Designing a nanobody against a DUF1476 domain-containing protein

The target is a DUF1476 domain-containing protein from Rhodospirillales: MSNSFNDREKAFESKFSHDQETDFKINARRNKLLGLWAAGKLGLSDDEADAYAQEVVKADFEEVGHDDVVRKVLADFTEKGIDISKHLIETELLKLTAVAREQVVSKE

The starting nanobody, numbered sequentially along its chain like the target: QVQLQESGGGLVQAGGSLRLSCAASGTILSSRGVGWYRQAPGKERELVASILPEDITIYADSVKGRFTISRDNAKNTVYLQMNSLKPEDTAVYYCAVIGLSGNLRERFLAYWGQGTQVTVSS

Computed backbone of the complex, before any changes:
């Protein structure tokens, strides 16, 4: 029970406040932006890009533990033969986290 | 001490509907990520639907168009409306509060209810 208990304990002790709400907004925005960026690399149309971005957001929330969005995007690139490394995807994720933070915080 | 209580499960015939409720004490659900998960005997737990702040909703492909997640802030309750039920929807349904680490790279099921059984007969 250590991992589940540890996860529950971390969330309980870290945040009950607006920080969790803001962090969820930033996380969802970041993943949407990463999905749209990746959809561009995959050559998807506007409607397909929106659907793909929603799948990226969904992948992040289907599992506990570490963020799987980089793994999903990398797998999709590999399947299509797109030569973009895990490191480059993680670099883009970092940039898009800052962009998402700006977008969420400026709206408030 | 956060407590989550699921209710609304039961036995229903295929094609029928149920509404599950997840009522919370000790936390405010409107400011949290909340998900419904299900687990059939011998299978891994799977996400059914979740609702995040700003009313972002996420659905598993197998339930899209049939299930709707919503919340009532005044009652501190999250609902799962389940329509067009199929025998494959038979499972124990759990609600969970999702926590997020400060670096935004880790998610936790921070609190987890005891579950409510849904059984869909053919």
């Amino acid at each position: 029970m250590s991992n589940s208990f540890n996860d529950r304990e971390k969330a309980f002790e870290s945040k009950f406040s607006h920080d969790q709400e803001t962090d969820f907004k930033i996380n969802a925005r970041r993943n949407k932006l990463l999905g749209l960026w990746a959809a561009g690399k995959l050559g998807l149309s506007d409607d397909e890009a929106d659907a793909y971005a929603q799948e990226v957001v969904k992948a992040d929330f289907e599992e506990v533990g570490h963020d799987d969005v980089v793994r999903k995007v990398l797998a999709d690139f590999t399947e299509k033969g797109i030569d973009i490394s895990k490191h480059l995807i993680e670099t883009e994720l970092l940039k898009l986290t800052a962009v998402a933070r700006e977008q969420v915080v400026s709206k408030e | 001490q956060v407590q989550l209580q699921e209710s609304g499960g039961g036995l229903v015939q295929a094609g029928g509907s149920l509404r599950l409720s997840c009522a919370a004490s000790g936390t405010i659900l409107s400011s949290r990520g909340v998900g419904w998960y299900r687990q059939a005997p011998g299978k891994e737990r799977e996400l059914v639907a979740s609702i995040l702040p700003e009313d972002i909703t996420i659905y598993a492909d197998s339930v899209k168009g049939r299930f709707t997640i919503s919340r009532d802030n005044a009652k501190n309750t999250v609902y799962l409306q389940m329509n067009s039920l199929k025998p494959e929807d038979t499972a124990v349904y759990y609600c969970a509060v999702i926590g997020l680490s400060g670096n935004l790279r880790e998610r936790f099921l921070a609190y987890w209810g005891q579950g409510t059984q849904v059984t869909v007969s053919s």

All structures and binding effects here are model predictions, not experimental findings.

Would R107I with F108E likely compromise the binder's hold on the target? Yes, the predicted loss is large. In the starting design, our first reference, CDR3 residue R107 forms a salt bridge with target D60, lies against target F61 and hydrogen-bonds to the target backbone. Its neighbour F108 only grazes target V64. The mutant cannot be placed reliably. Isoleucine cannot pair with D60, and the added glutamate may be unwelcome near this acidic patch.

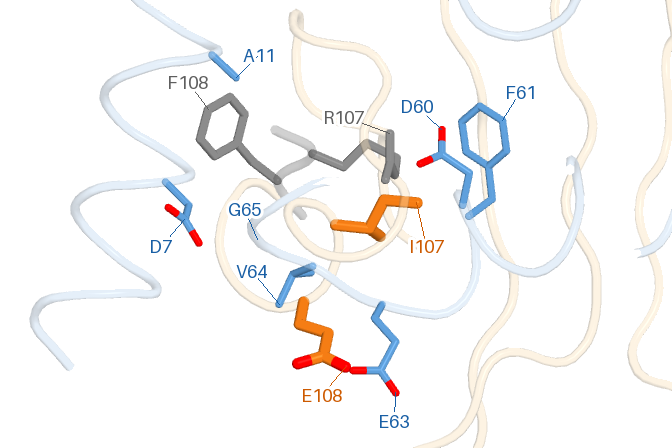
R107I and F108E overlaid on the reference pose near target D60, F61 and V64, with old side chains gray, new ones orange and target residues blue. The close-ups each come from a single predicted structure, whose polar contacts are dashed; the text goes by what most predictions agree on, which may be fewer bonds.

What do I98Y and L104H do to affinity? They are predicted to reduce it sharply. In the reference CDR3, I98 touches target F24, while L104 rests against target D23 and I26. No dependable complex emerges for the mutant. Tyrosine may crowd F24, or polar histidine may suit I26 less well than leucine does.

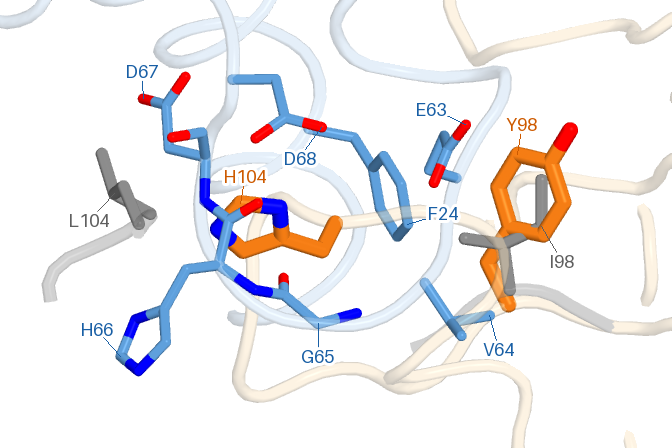
I98Y and L104H overlaid on the reference pose, with target F24 and E63 through D68.

Is L52A with Y111R favourable or unfavourable for binding? Strongly unfavourable, in the prediction. L52 in CDR2 covers target F61, and Y111 in CDR3 just brushes target F12 and F16. The mutant's position is uncertain, but alanine would plausibly leave F61 less covered, and arginine adds a charge beside aromatic rings.

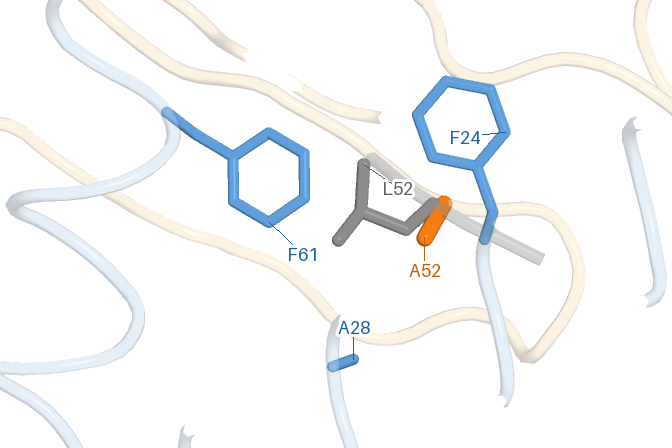
L52A overlaid on the reference pose beside target F24, A28 and F61.

Would L52Y with G99A likely weaken the hold? Unlikely; it is predicted to tighten. Where leucine met only target F61, Y52 also reaches target F24 and hydrogen-bonds to the backbone of F61. A99 in CDR3 stays at the fringe of target Q20 and F24, as glycine did. Nearby, binder I58 gains contact with target E62, while binder I98 loses F24. A ring spanning both phenylalanines is the likelier explanation, although alanine could help by stiffening the loop. This mutant becomes the reference.

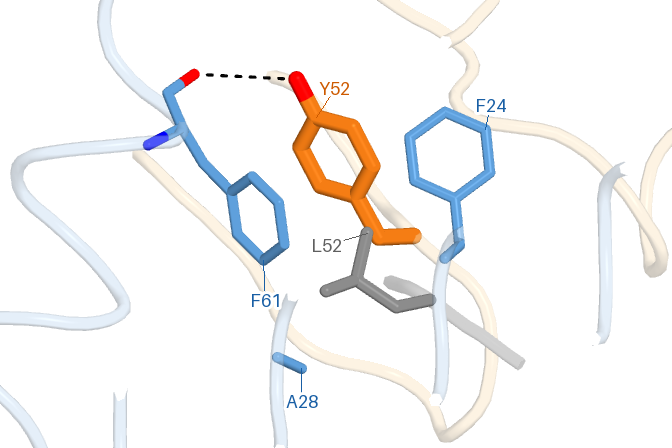
L52Y beside target F24, A28 and F61.

What happens to affinity with G33W and P53V? The predicted affinity falls steeply. G33 in CDR1 sits at the edge of target F24, and P53 in CDR2 leans on target E21 and F24. With both replaced, no convincing binding arrangement appears. Tryptophan may need more room than exists here, and losing proline may loosen CDR2.

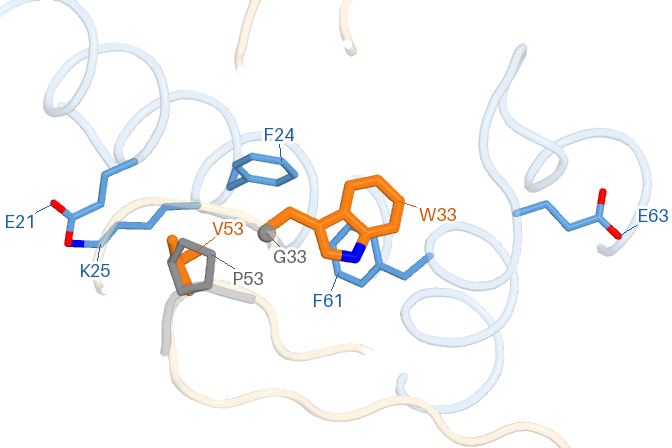
G33W and P53V overlaid on the reference pose near target E21, F24, K25 and F61.

Do G33L and R105E favour binding? No, the model disfavours them heavily. Binder G33 again gains bulk beside target F24. In CDR3, R105 forms salt bridges with target D67 and E90 and lies along target H66 and L93, though it is also near the positive R30 of the target. The mutant has no trustworthy placement. Glutamate might suit R30, but would be expected to repel both acids.

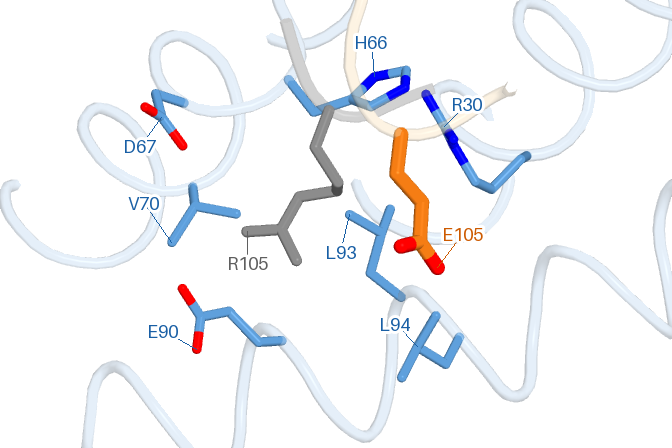
R105E among target R30, H66, D67, E90 and L93.

Would L104G with F108G likely compromise the hold? Yes, severely, according to the prediction. Binder L104 contacts target D23 and I26, and its backbone hydrogen-bonds to target N27 and R30, whereas binder F108 only skims target V64. The model cannot settle on a complex. Glycines keep the backbone groups but remove nonpolar surface, and probably make CDR3 floppier.

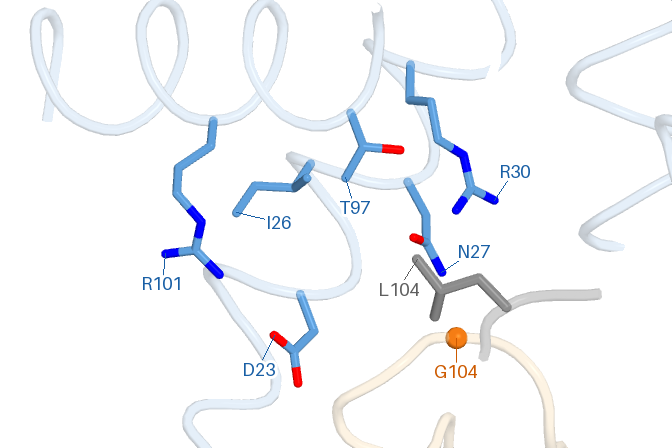
L104G near target D23, I26, N27 and R30.

What do Y52L and R107Y do to affinity? They lower the predicted affinity, plainly but not drastically. Binder L52 touches target F24 and F61 but lacks tyrosine's hydrogen bond. Binder Y107 lies against target F24, D60 and F61, hydrogen-bonds to target N27 and D60, and keeps the backbone link to target G65. It gives up arginine's salt bridge, and the binder's contacts with target E62 disappear. Tyrosine seems able to fill much of arginine's space, but the cost cannot be divided between the replacements.

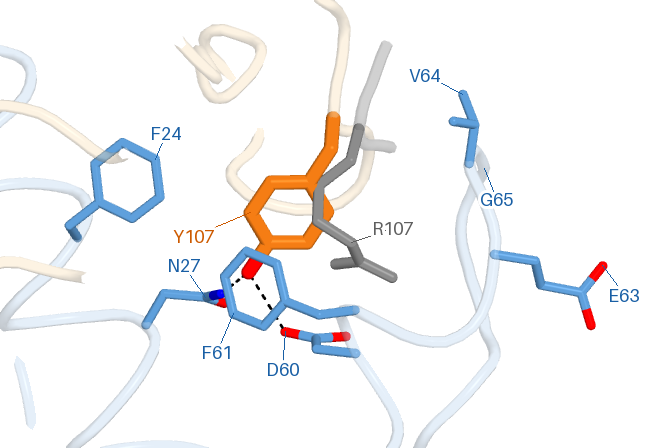
R107Y among target F24, N27, D60, F61 and G65.

Is G33S with R105S favourable or unfavourable? Very unfavourable, as modelled, and the binder's placement becomes unreliable. Serine is a small addition at binder position 33, beside target F24, but at 105 it has neither the reach nor the charge to pair with target D67 and E90. Lost salt bridges are a plausible cause, although a need for glycine at 33 would also fit every mutant so far.

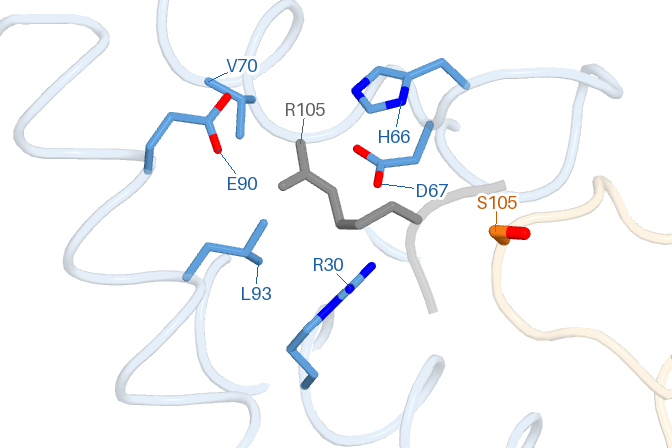
R105S overlaid on the reference pose near target H66, D67, E90 and L93.

Would S31N with R32K likely loosen the hold? Unlikely; it is predicted to stay about the same. In CDR1, S31 touches target S17 and shares a backbone hydrogen bond with target E21, whereas N31 simply rests against E21. Binder R32 contacts target F16, whereas K32 only grazes target F24. This edge of the interface appears to tolerate similar polar side chains. The reference is unchanged.

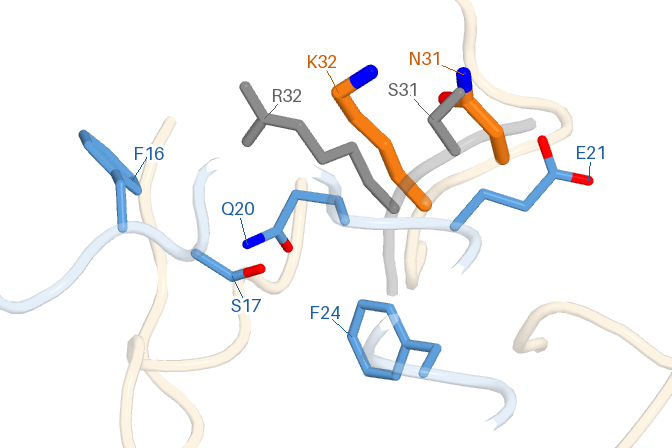
S31N and R32K near target F16, S17, E21 and F24.

How does affinity respond to R32A and L100R? A large drop is predicted. Binder R32 lies against target F16, and L100 in CDR3 nestles among target D23, F24 and N27, with its backbone bonded to target Q20. The mutant yields no credible complex. Although D23 is acidic, a long charged side chain may fit poorly against F24; shortening residue 32 could also contribute.

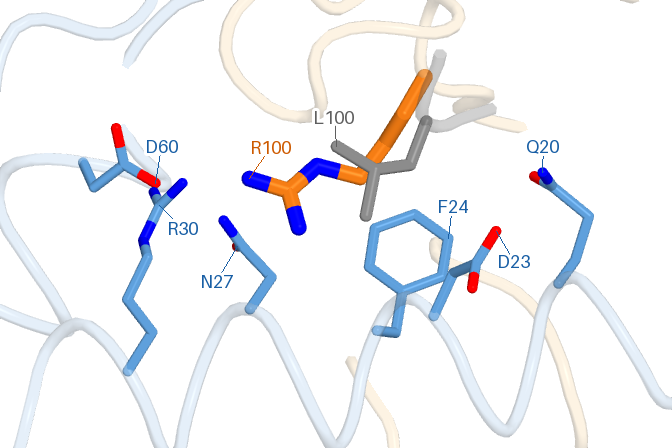
L100R overlaid on the reference pose near target Q20, D23, F24 and N27.

Are A99L and R107V favourable for binding? No, they are computed to be far worse, with no clear placement on the target. Binder A99 has only marginal contact with target Q20 and F24, so leucine's effect is hard to judge. Valine at binder 107, like isoleucine earlier, cannot supply arginine's salt bridge to target D60 or its side-chain hydrogen bonds.

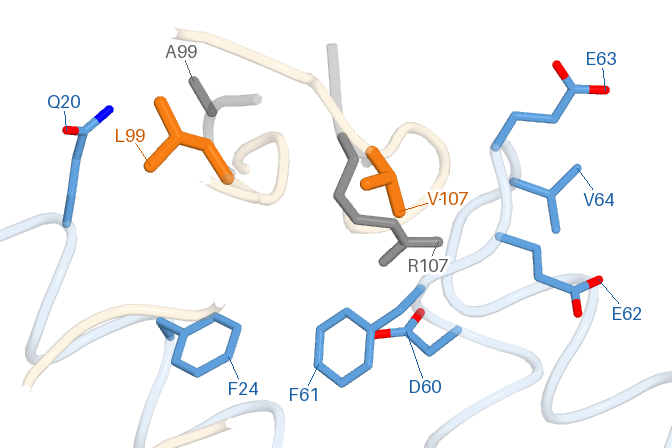
A99L and R107V with target Q20, F24, D60 and F61.

Would S31K with A99F likely compromise the hold? Yes, a clear weakening is predicted. Binder K31 touches target E21 without a salt bridge and loses serine's backbone hydrogen bond. Binder F99 reaches target F16 and Q20, but the nanobody shifts. Its framework residues Y37 and L47 now meet target E63, while its Y52 loses the hydrogen bond to target F61. The new bulk may push the binder out of a better fit.

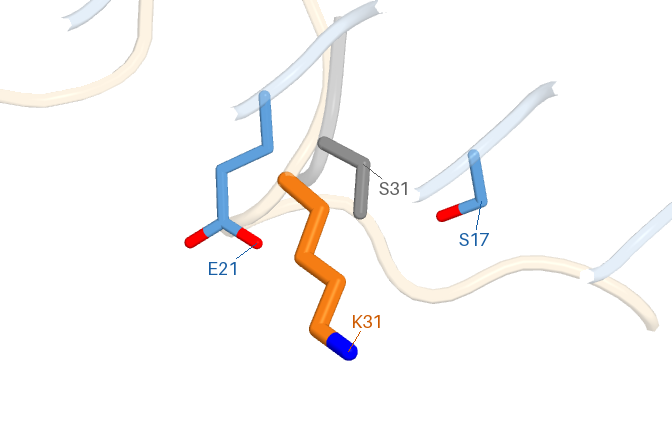
S31K beside target S17 and E21.

What do R32K and R107N do to affinity? They greatly reduce it in the model. The nanobody binds in a different orientation, with K32 leaving target F16 for a salt bridge to target E21. Binder N107 makes no lasting contact, so arginine's network around target D60 is gone. Since R32K was tolerated alongside S31N, suspicion falls mainly on R107N.

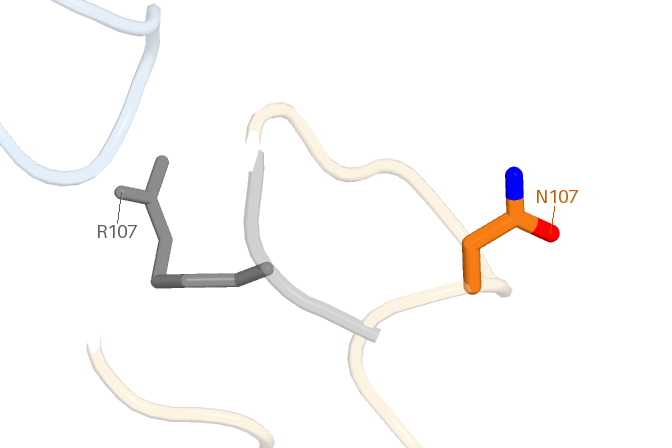
R107N with the reference binder overlaid on the new pose, where no target residue is close enough to draw.

Is G26D with L100I favourable or unfavourable? Strongly favourable, by prediction. G26 in CDR1 grazes target E13, while D26 has no persistent contact. Binder I100 keeps leucine's contacts with target Q20, D23, F24 and N27 and adds a backbone hydrogen bond to target S17. Binder A99 now meets target F16, and binder R32 meets Q20. Isoleucine, which branches closer to the backbone, may seat the loop better, though an indirect contribution from D26 cannot be excluded. Both replacements enter the reference.

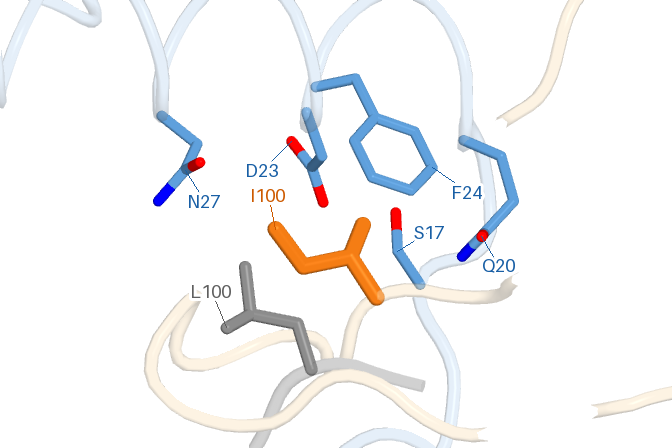
L100I among target S17, Q20, D23, F24 and N27.

Would R105K with F108W likely compromise the hold? Yes, the predicted hold is far weaker, and the complex is uncertain. In this reference, binder R105 pairs with target D67 and E90, and binder F108 lies against target F16. Lysine keeps the charge but lacks arginine's broad, flat end group, which may be needed to engage both acids. Alternatively, tryptophan may be too large beside F16.

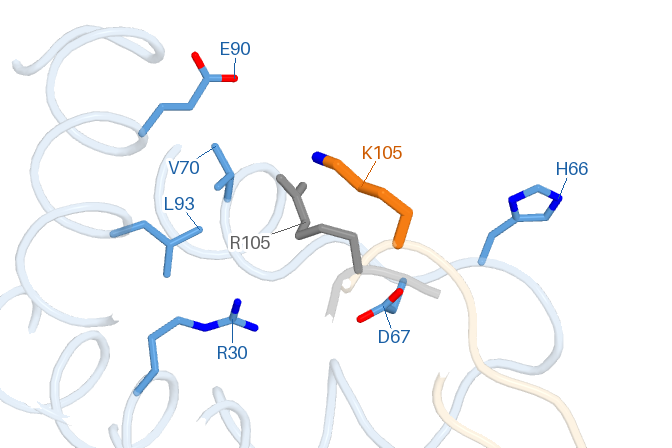
R105K near target R30, H66, D67, E90 and L93.

What do R32K and S50Y do to affinity? Predicted affinity drops a long way. Binder R32 now touches target Q20, and S50 in CDR2 sits just within reach of target F61. The mutant finds no reliable position. Another tyrosine may overcrowd a site already covered by binder Y52 and I58, although R32K might matter more here than it did in the earlier reference.

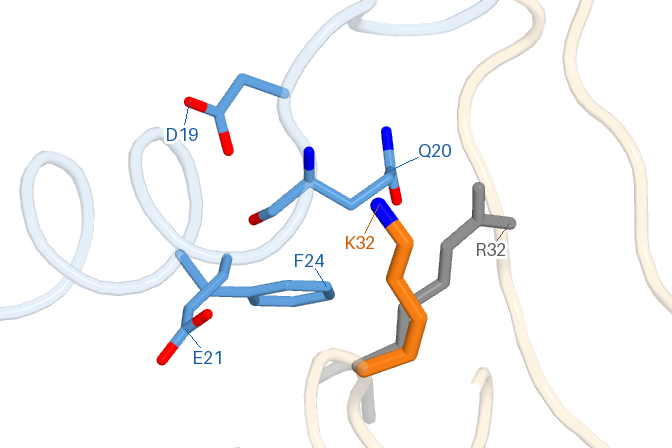
R32K overlaid on the reference pose near target D19, Q20, E21 and F24.

The best design overall carries G26D, L52Y, G99A and L100I. It has a confidently modelled interface and is predicted to bind far better than the starting nanobody.

Its sequence is: QVQLQESGGGLVQAGGSLRLSCAASDTILSSRGVGWYRQAPGKERELVASIYPEDITIYADSVKGRFTISRDNAKNTVYLQMNSLKPEDTAVYYCAVIAISGNLRERFLAYWGQGTQVTVSS

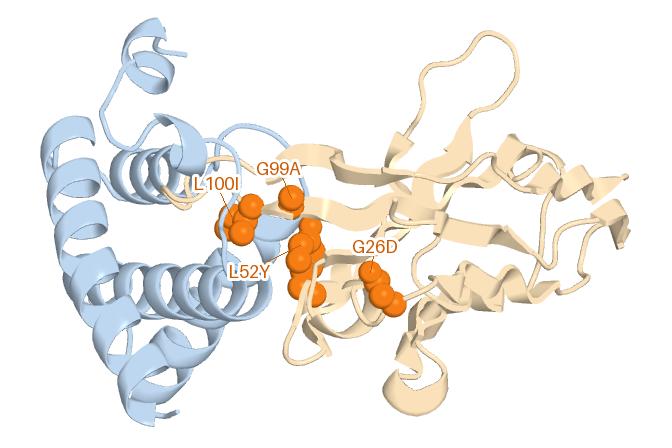
The final complex, with the target pale blue, the binder pale orange and side chains that differ from the start as orange spheres.

What, then, does this target want? The predictions favour nonpolar cover for its F24 and F61, supplied by binder Y52, P53, I58 and I100, with Y52 also hydrogen-bonding to the target backbone. They favour arginine at binder 107, facing target D60, and at 105, facing target D67 and E90. Leucine at binder 104 suits target I26, and phenylalanine at 108 meets target F16. Backbone hydrogen bonds from CDR3 to target S17, Q20, R30, G65 and D67 tie these patches together.

The predictions argue against replacing either CDR3 arginine, putting a charge at binder 100, stripping CDR3 side chains down to glycine, or enlarging binder G33, S50 or A99. Conservative polar changes at binder 31 and 32 can be tolerated. Because every mutant carries two replacements, these preferences for individual positions remain inferences.